Student: The target is DNA-directed RNA polymerase subunit Rpo4: MVTSSEQSGKIISLVEAKNILKKISKERKELLYEQKIALEHAEAFAKLSAKQTKGLIAELMKLDHVEEIHAYKITDILPKNEDDVKAIFAKERYTPNDKEVKNILEIVNKYSLE

The starting antibody Fv, with its heavy chain (HC) and light chain (LC) each numbered sequentially, is: VH: EVQLVQSGAEVKKPGASVKVSCKASGYTFTSIYLYWVRQAPGQGLEWIGEIFGDNDYTNFNEKFKSRATLTVDTSTSTAYLELSSLRSEDTAVYYCARIKKSSYWGQGTLVTVSS VL: DIQMTQSPSSLSASVGDRVTITCKASQNIGILLAWFQQKPGKAPKGLIYSIDTLQSGVPSRFSGSGSGTDFTLTISSLQPEDFATYYCQQYGYGRSTFGQGTKVEIK

Structure prediction before any mutation:
């Protein structure tokens, strides 16, 4: 679930990458082979619309221990339980407390079910 | 330490626009997440809207949606509120605020709208 | 929109008193709730965020509690510098709303 910056140095989500590749395909009618593989990968893993993704990232960023990279990971993974959330932070110096873990799940459910 | 420094007081006539700036310092990241609040004389706090600059995310109180614009210049860590079609009831102190980890408020910008 | 209702709108208290201010949300707001102090002519000052996390430099006599829709700010022993107006704020769900404020005055 790796997202990467392109020309602006900006982190993008799998959903944003998917939408970019779909736009290129629609405009050109044919993707390059590498682009086709990337689109298939993004479609297999991206679950939210671009609008939902932006809203989810913004809401998660209001939480103390959720930095930008964490918000993008959470949005790409859409954790379903506390263990999944804790795994996202496993390599971090800061570990979200139980209230934050539960709130992350509440936020994810709110945006992903809407 | 987070500090938010706002532009100075403004006097405007009805129908004009105002642009208030809010310069953030004391944190480094690729985005600025801020909200804007105003307080009319003798009144409580009224939320105007919020912006997360690197995410192109904005959201507004419906009352202001048609007249307010929020922008961020990440290269200077400065946020802007522009409010158009000013009326006398827009006379207020306008604040920017940050809500992550701790709540920090700018010092406020008095905007006076009078004939 | 989420409405925040504070109680009481004002109160009179003496130094040393325990003061409790409540804030009720029109729906469940999670943990994104903050409390502010404002003195006349000054910008609001943050006291508490995430329901119960004390902001750095804020005296320990201030505490927050609550969940769901019902939230409380408590000042355990009121000091002369605590006479001010207090506001709650919910800042989640892509919006923010404030309570109408509670003025704490000297009795």
């Amino acid at each position: 679930m790796v997202t990467s910056s392109e020309q602006s140095g900006k982190i993008i989500s799998l959903v944003e990458a998917k939408n970019i590749l779909k736009k290129i395909s629609k405009e050109r009618k044919e993707l390059l082979y590498e682009q086709k593989i990337a689109l298939e990968h993004a479609e297999a893993f991206a679950k939210l619309s671009a609008k939902q993704t932006k809203g989810l990232i913004a809401e998660l960023m209001k939480l103390d221990h959720v930095e930008e990279i964490h918000a993008y990971k959470i949005t790409d993974i859409l954790p379903k339980n506390e263990d999944d959330v804790k795994a996202i932070f496993a390599k971090e110096r800061y570990t979200p407390n139980d209230k934050e873990v539960k709130n992350i799940l509440e936020i994810v459910n709110k945006y992903s079910l809407e | 330490e987070v500090q938010l420094v706002q532009s100075g007081a403004e006097v405007k006539k009805p129908g004009a626009s105002v642009k208030v700036s809010c310069k953030a310092s004391g944190y480094t990241f690729t985005s600025i997440y801020l909200y804007w609040v105003r307080q009319a004389p003798g009144q409580g706090l009224e939320w105007i809207g919020e912006i997360f600059g690197d995410n192109d995310y904005t959201n507004f109180n419906e009352k202001f949606k048609s007249r307010a614009t929020l922008t961020v210049d990440t290269s200077t860590s400065t946020a802007y509120l522009e409010l158009s079609s000013l009326r006398s009831e827009d006379t207020a102190v306008y604040y920017c605020a940050r809500i992550k980890k701790s709540s920090y408020w700018g010092q406020g910008t008095l905007v006076t709208v009078s004939s | 929109d989420i409405q925040m209702t504070q109680s009481p709108s004002s109160l009179s208290a003496s130094v040393g008193d325990r003061v409790t201010i409540t804030c009720k949300a029109s729906q469940n707001i999670g943990i994104l709730l903050a409390w502010f102090q404002q003195k006349p002519g000054k910008a609001p000052k943050g006291l508490i965020y995430s329901i119960d996390t004390l902001q750095s430099g804020v005296p320990s006599r201030f505490s927050g509690s609550g969940s769901g829709t019902d939230f409380t700010l408590t000042i355990s022993s009121l000091q002369p510098e605590d006479f001010a107006t207090y506001y709650c704020q919910q800042y989640g769900y892509g919006r923010s709303t404030f309570g109408q404020g509670t003025k704490v005055e000297i009795k």

Tutor: Every structure and change in binding here comes from computer prediction, with nothing measured in the lab.

Student: How does HC D56E alter the way the binder recognises the target?

Tutor: Predicted recognition improves. In CDR-H2, Asp56 forms salt bridges with target Lys10 and Lys54. Glu56 keeps only the Lys54 bridge but also packs against that lysine, perhaps thanks to its extra methylene. HC Ser31 gains a hydrogen bond to target Glu68. This becomes the running best.

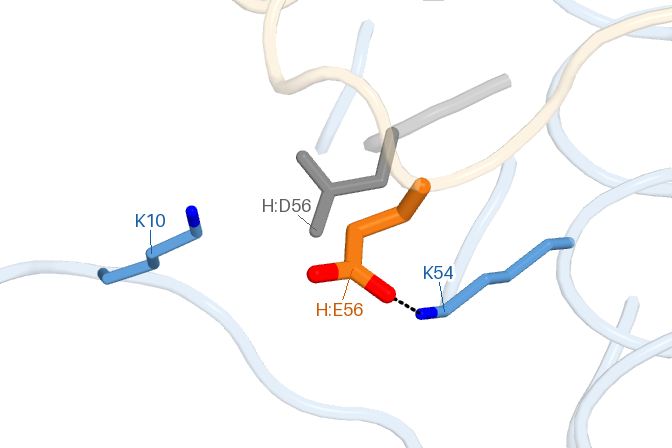
HC D56E is shown with target Lys10 and Lys54, with the old side chain gray, the new one orange and target residues blue. Only one of the repeated predictions is pictured each time, with dashes for its possible hydrogen bonds; a bond that most other predictions lack is treated as absent in the text.

Student: Is LC T53S likely to strengthen binding?

Tutor: No, it probably weakens it, so Thr53 stays. Neither side chain at this CDR-L2 position holds a contact with the target. Yet LC Ile31 leaves target Leu63, and LC Tyr93 and Gly94 lose their backbone hydrogen bonds to target Glu59. The contacts don't reveal how one missing methyl does this.

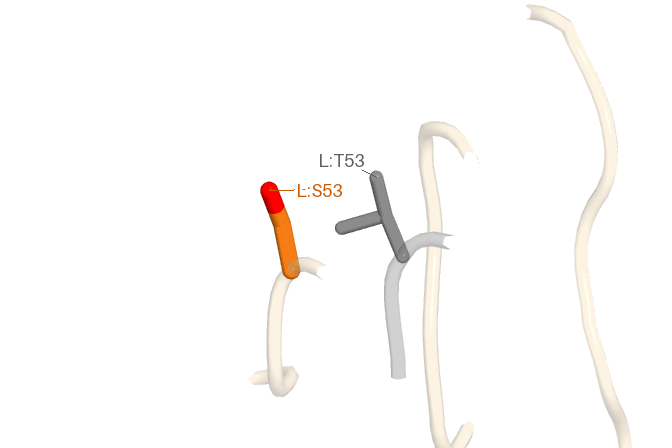
LC T53S is shown, with no target residue near enough to draw.

Student: True or false: HC Y33A makes the antibody a weaker binder.

Tutor: False, it is predicted to become stronger. Tyr33 in CDR-H1 rests against target Ala58 and Lys62, whereas Ala33 makes no lasting contact, and the bond from HC Ser31 to target Glu68 disappears. Lost contacts don't explain a gain, though the ring may have crowded this spot. Ala33 joins Glu56 in the running best.

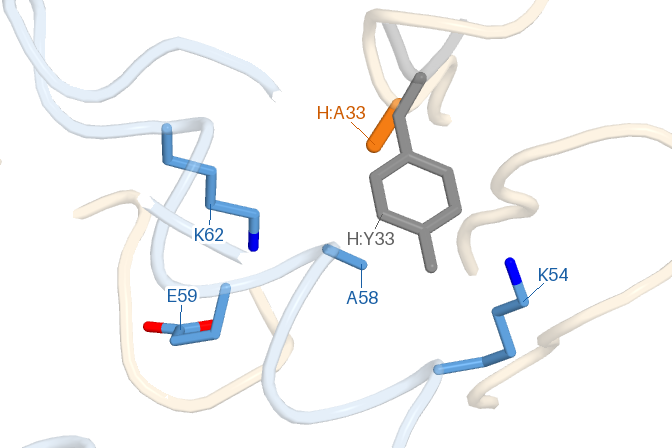
HC Y33A is shown with target Lys54, Ala58, Glu59 and Lys62.

Student: Would it bind better or worse after HC Y57I?

Tutor: Neither, predicted binding is similar. Tyr57 in CDR-H2 lies along a target helix, over Lys54, Gly55 and Ala58, while isoleucine reaches only Lys54. New contacts may compensate: HC Lys100 meets target Asp64, and LC Tyr93 engages target Asn103 and Ile107. We keep Tyr57.

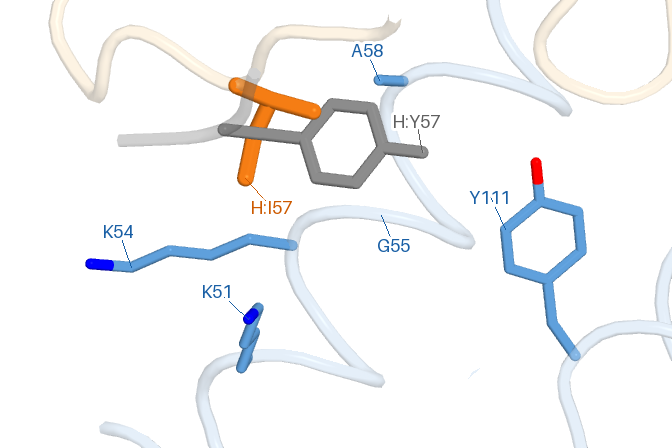
HC Y57I is shown with target Lys51, Lys54, Gly55, Ala58 and Tyr111.

Student: Does the HC E56Y variant retain, exceed or fall short of the running best's binding?

Tutor: It retains it in the prediction. Tyrosine still leans on target Lys54 but cannot form a salt bridge, so that charge pair appears dispensable. Nearby, HC Phe52 shifts from target Ile57 to Met61. Glu56 remains.

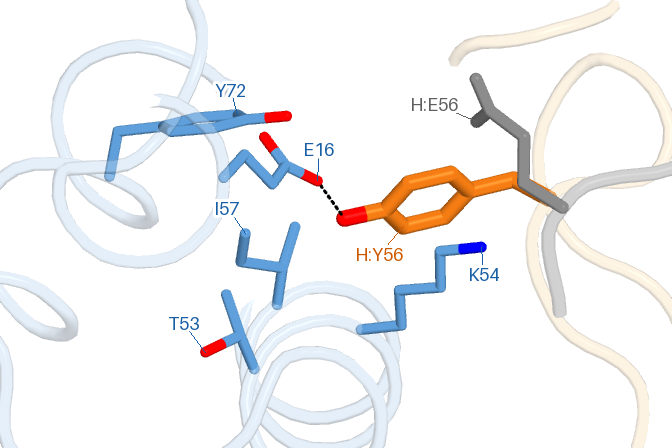
HC E56Y is shown with target Glu16, Thr53, Lys54, Ile57 and Tyr72, with the old binder laid onto the new pose.

Student: Is LC I31L likely to make the binder stickier?

Tutor: No, predicted binding is unchanged. Ile31 in CDR-L1 nestles against target Leu63, Lys99, Glu100 and Asn103, and its backbone hydrogen-bonds to Asn103. Leucine preserves all of this except the Leu63 contact, suggesting that an aliphatic side chain of the same size serves equally well. Ile31 stays.

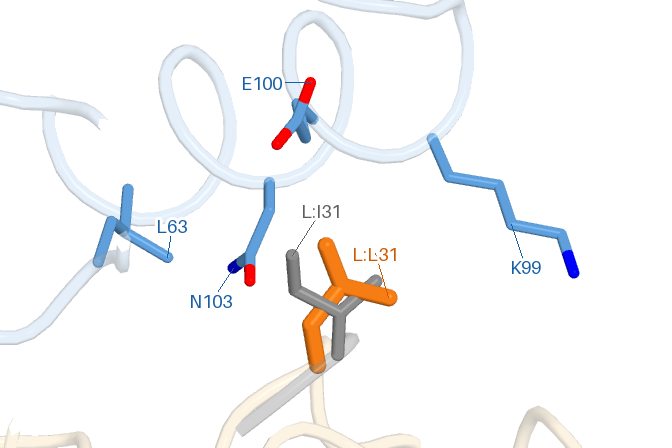
LC I31L is shown with target Leu63, Lys99, Glu100 and Asn103.

Student: How does LC L32F affect recognition?

Tutor: Predicted recognition holds steady. Leu32, also in CDR-L1, sits against target Lys62 and Leu63. Phenylalanine keeps Lys62 and trades Leu63 for Ile107. LC Ile31 loses much of its packing, while LC Tyr49 gains a hydrogen bond to target Asp64 and LC Asp52 a salt bridge to target Lys99. These changes seem to cancel, and we keep Leu32.

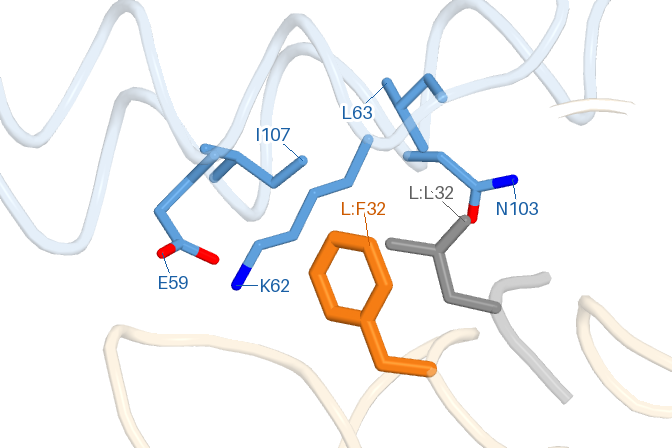
LC L32F is shown with target Glu59, Lys62, Leu63, Asn103 and Ile107.

Student: Is LC L32A likely to strengthen binding?

Tutor: No, it probably weakens it. Alanine loses the packing on target Lys62 and Leu63, and LC Ile31 also leaves Leu63. LC Tyr91 swaps its backbone hydrogen bond to Lys62 for contacts with target Asp64. Since leucine and phenylalanine both serve, position 32 seems to need hydrophobic bulk. Leu32 stays.

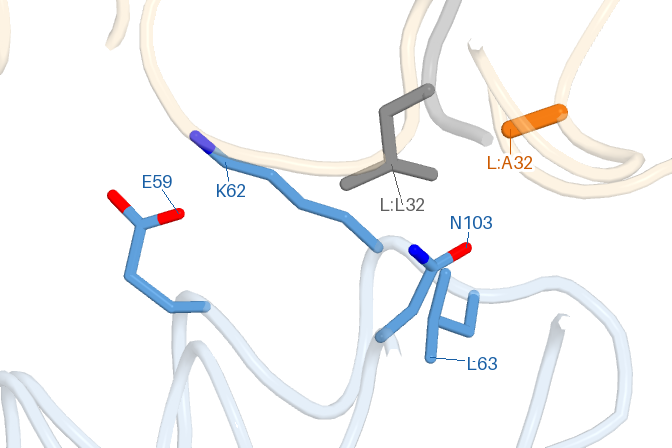
LC L32A is shown with target Glu59, Lys62, Leu63 and Asn103.

Student: True or false: LC G30T weakens binding.

Tutor: False, its predicted binding barely shifts. Gly30 in CDR-L1 only grazes target Asn103 and Glu106. Threonine adds packing against Glu106, but LC Ile31 slips off target Leu63 and Glu100, which may offset that. Gly30 remains.

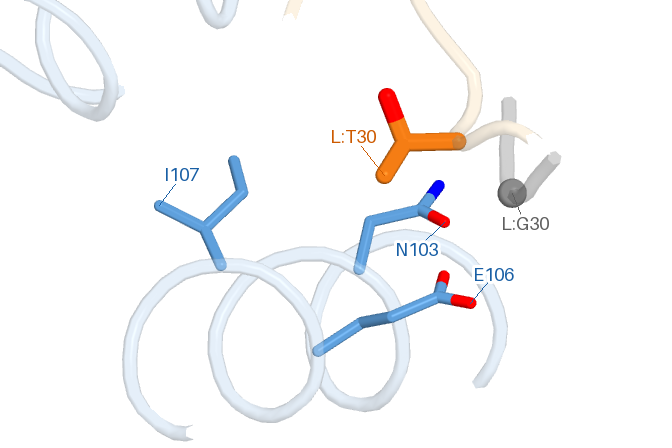
LC G30T is shown with target Asn103, Glu106 and Ile107.

Student: Would it bind better or worse after HC F52W?

Tutor: Worse, according to the prediction. Phe52 in CDR-H2 covers target Ile57 and Ala58, while tryptophan covers Ala58 and Met61. In CDR-H3, Lys100 loses its hydrogen bond to the backbone of target Leu63, and Lys101 its backbone bond to target Asp64. The larger double ring may nudge the antibody away from that target loop. We keep Phe52.

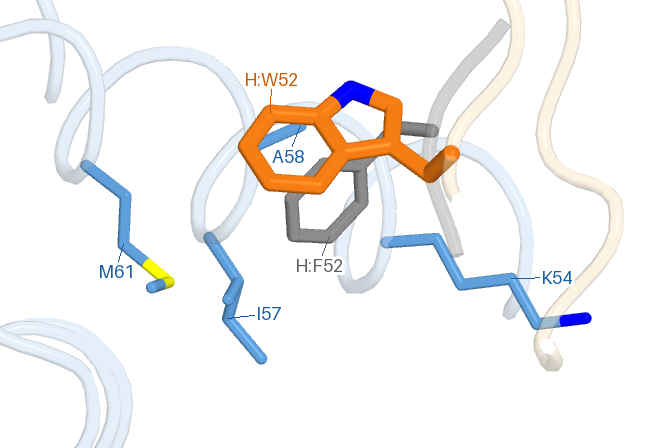
HC F52W is shown with target Lys54, Ile57, Ala58 and Met61.

Student: Does HC E56N retain, exceed or fall short of the running best's binding?

Tutor: It is expected to retain it. Neutral asparagine gives up both the salt bridge and the packing with target Lys54. HC Asp54 gains a hydrogen bond to target Tyr72 but approaches the like-charged target Glu68. Glu56 stays, although neither of its contacts looks essential, which leaves its earlier advantage over aspartate unexplained.

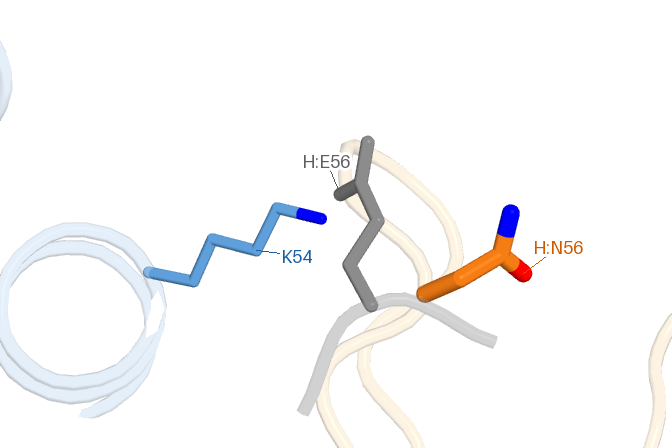
HC E56N is shown with target Lys54.

Student: Is LC I31A likely to make the binder stickier?

Tutor: No, it is predicted to be far less sticky. Alanine merely brushes target Lys99 and Asn103, losing isoleucine's packing and the backbone hydrogen bond. LC Leu32 and Tyr91 also let go of target Lys62, and LC Tyr93 loses its bond to target Glu59. I infer that Ile31 helps seat the light chain, and it stays.

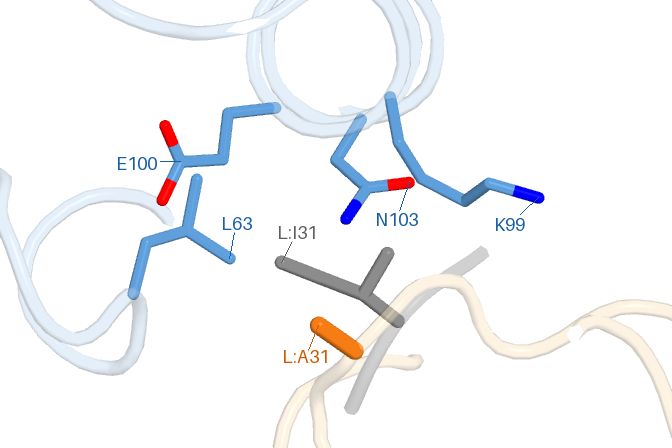
LC I31A is shown with target Leu63, Lys99, Glu100 and Asn103.

Student: How does HC F52Y alter recognition?

Tutor: Predicted recognition is unchanged. Tyrosine keeps the contacts with target Ile57 and Ala58 and adds Met61, while HC Glu56 stops packing on target Lys54. Unlike tryptophan, it leaves the CDR-H3 hydrogen bonds intact, so a single ring seems to fit with or without a hydroxyl. Phe52 remains.

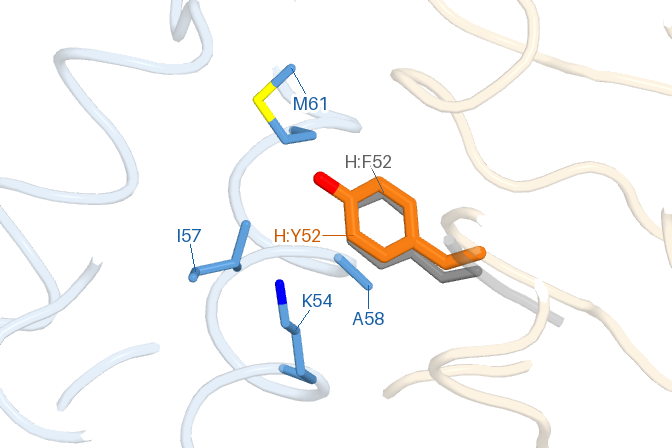
HC F52Y is shown with target Lys54, Ile57, Ala58 and Met61.

Student: Is HC D54K likely to strengthen binding?

Tutor: Yes, likely. Asp54 in CDR-H2 has no stable contact in the running best, and in the starting design it lies near the like-charged target Glu68. Lysine reverses the charge and forms a salt bridge with Glu68, the plausible source of the gain. HC Asn55 also packs against target Lys54, in place of HC Glu56, and hydrogen-bonds to its backbone. This round gives a new running best.

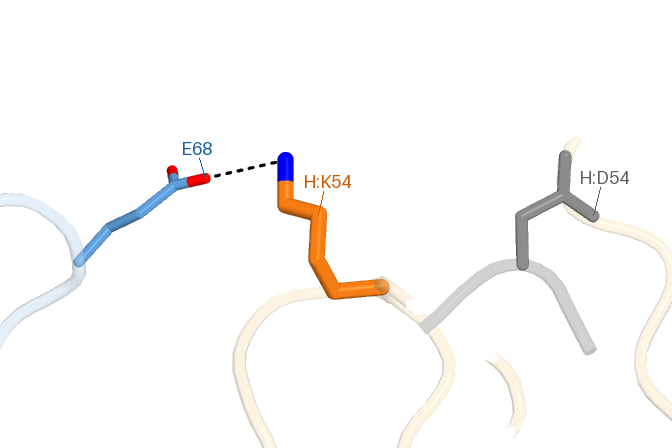
HC D54K is shown with target Glu68, with the old binder laid onto the new pose.

Student: True or false: LC I31F weakens binding.

Tutor: True, predicted binding becomes far weaker. Phenylalanine still touches target Lys99, Glu100 and Asn103, but loses Leu63 and the backbone hydrogen bond to Asn103. As with alanine, LC Leu32 and Tyr91 release target Lys62. Leucine also loses Leu63, without penalty, so the likelier problem is a ring too bulky to preserve the backbone bond and neighbouring contacts. Ile31 stays.

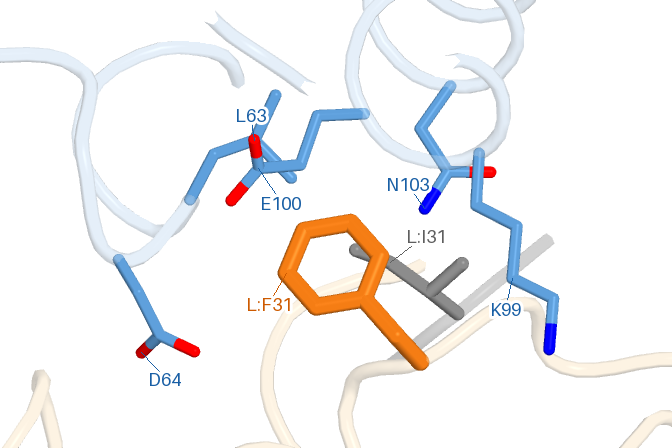
LC I31F is shown with target Leu63, Asp64, Lys99, Glu100 and Asn103.

Student: Which design is best overall?

Tutor: The one carrying HC Y33A, D54K and D56E, with the light chain unchanged. It is predicted to bind far better than the start, with moderate confidence in the modelled interface.

Its sequence is: VH: EVQLVQSGAEVKKPGASVKVSCKASGYTFTSIALYWVRQAPGQGLEWIGEIFGKNEYTNFNEKFKSRATLTVDTSTSTAYLELSSLRSEDTAVYYCARIKKSSYWGQGTLVTVSS VL: DIQMTQSPSSLSASVGDRVTITCKASQNIGILLAWFQQKPGKAPKGLIYSIDTLQSGVPSRFSGSGSGTDFTLTISSLQPEDFATYYCQQYGYGRSTFGQGTKVEIK

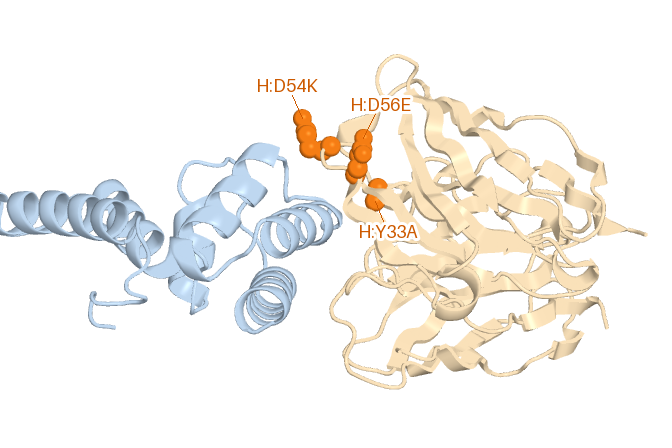
The whole final complex is shown, with the target pale blue, the binder pale orange and side chains that differ from the start as orange spheres.

Student: What does this target want from a binder?

Tutor: In the light chain, the predictions favor isoleucine or leucine at 31, against target Lys99, Glu100 and Asn103, and leucine or phenylalanine at 32, against target Lys62. The backbones of LC Tyr91, Tyr93 and Gly94 add hydrogen bonds to target Lys62 and Glu59.

In the heavy chain, they favor a single aromatic ring at 52 over target Ala58, alanine over tyrosine at 33, and positive charge facing the target's acidic stretch. HC Lys54 pairs with target Glu68, while HC Lys100 and Lys101 engage target Asp64 and Glu67. Those two lysines and HC Glu50, which pairs with target Lys62, are never substituted, so their importance is inferred from contacts alone. HC 56 accepts glutamate, tyrosine or asparagine, and HC 57 and LC 30 each tolerate the substitution tried.

The predictions argue against alanine or phenylalanine at LC 31 above all, and also against alanine at LC 32, serine at LC 53, tryptophan at HC 52 and aspartate at HC 54 or 56.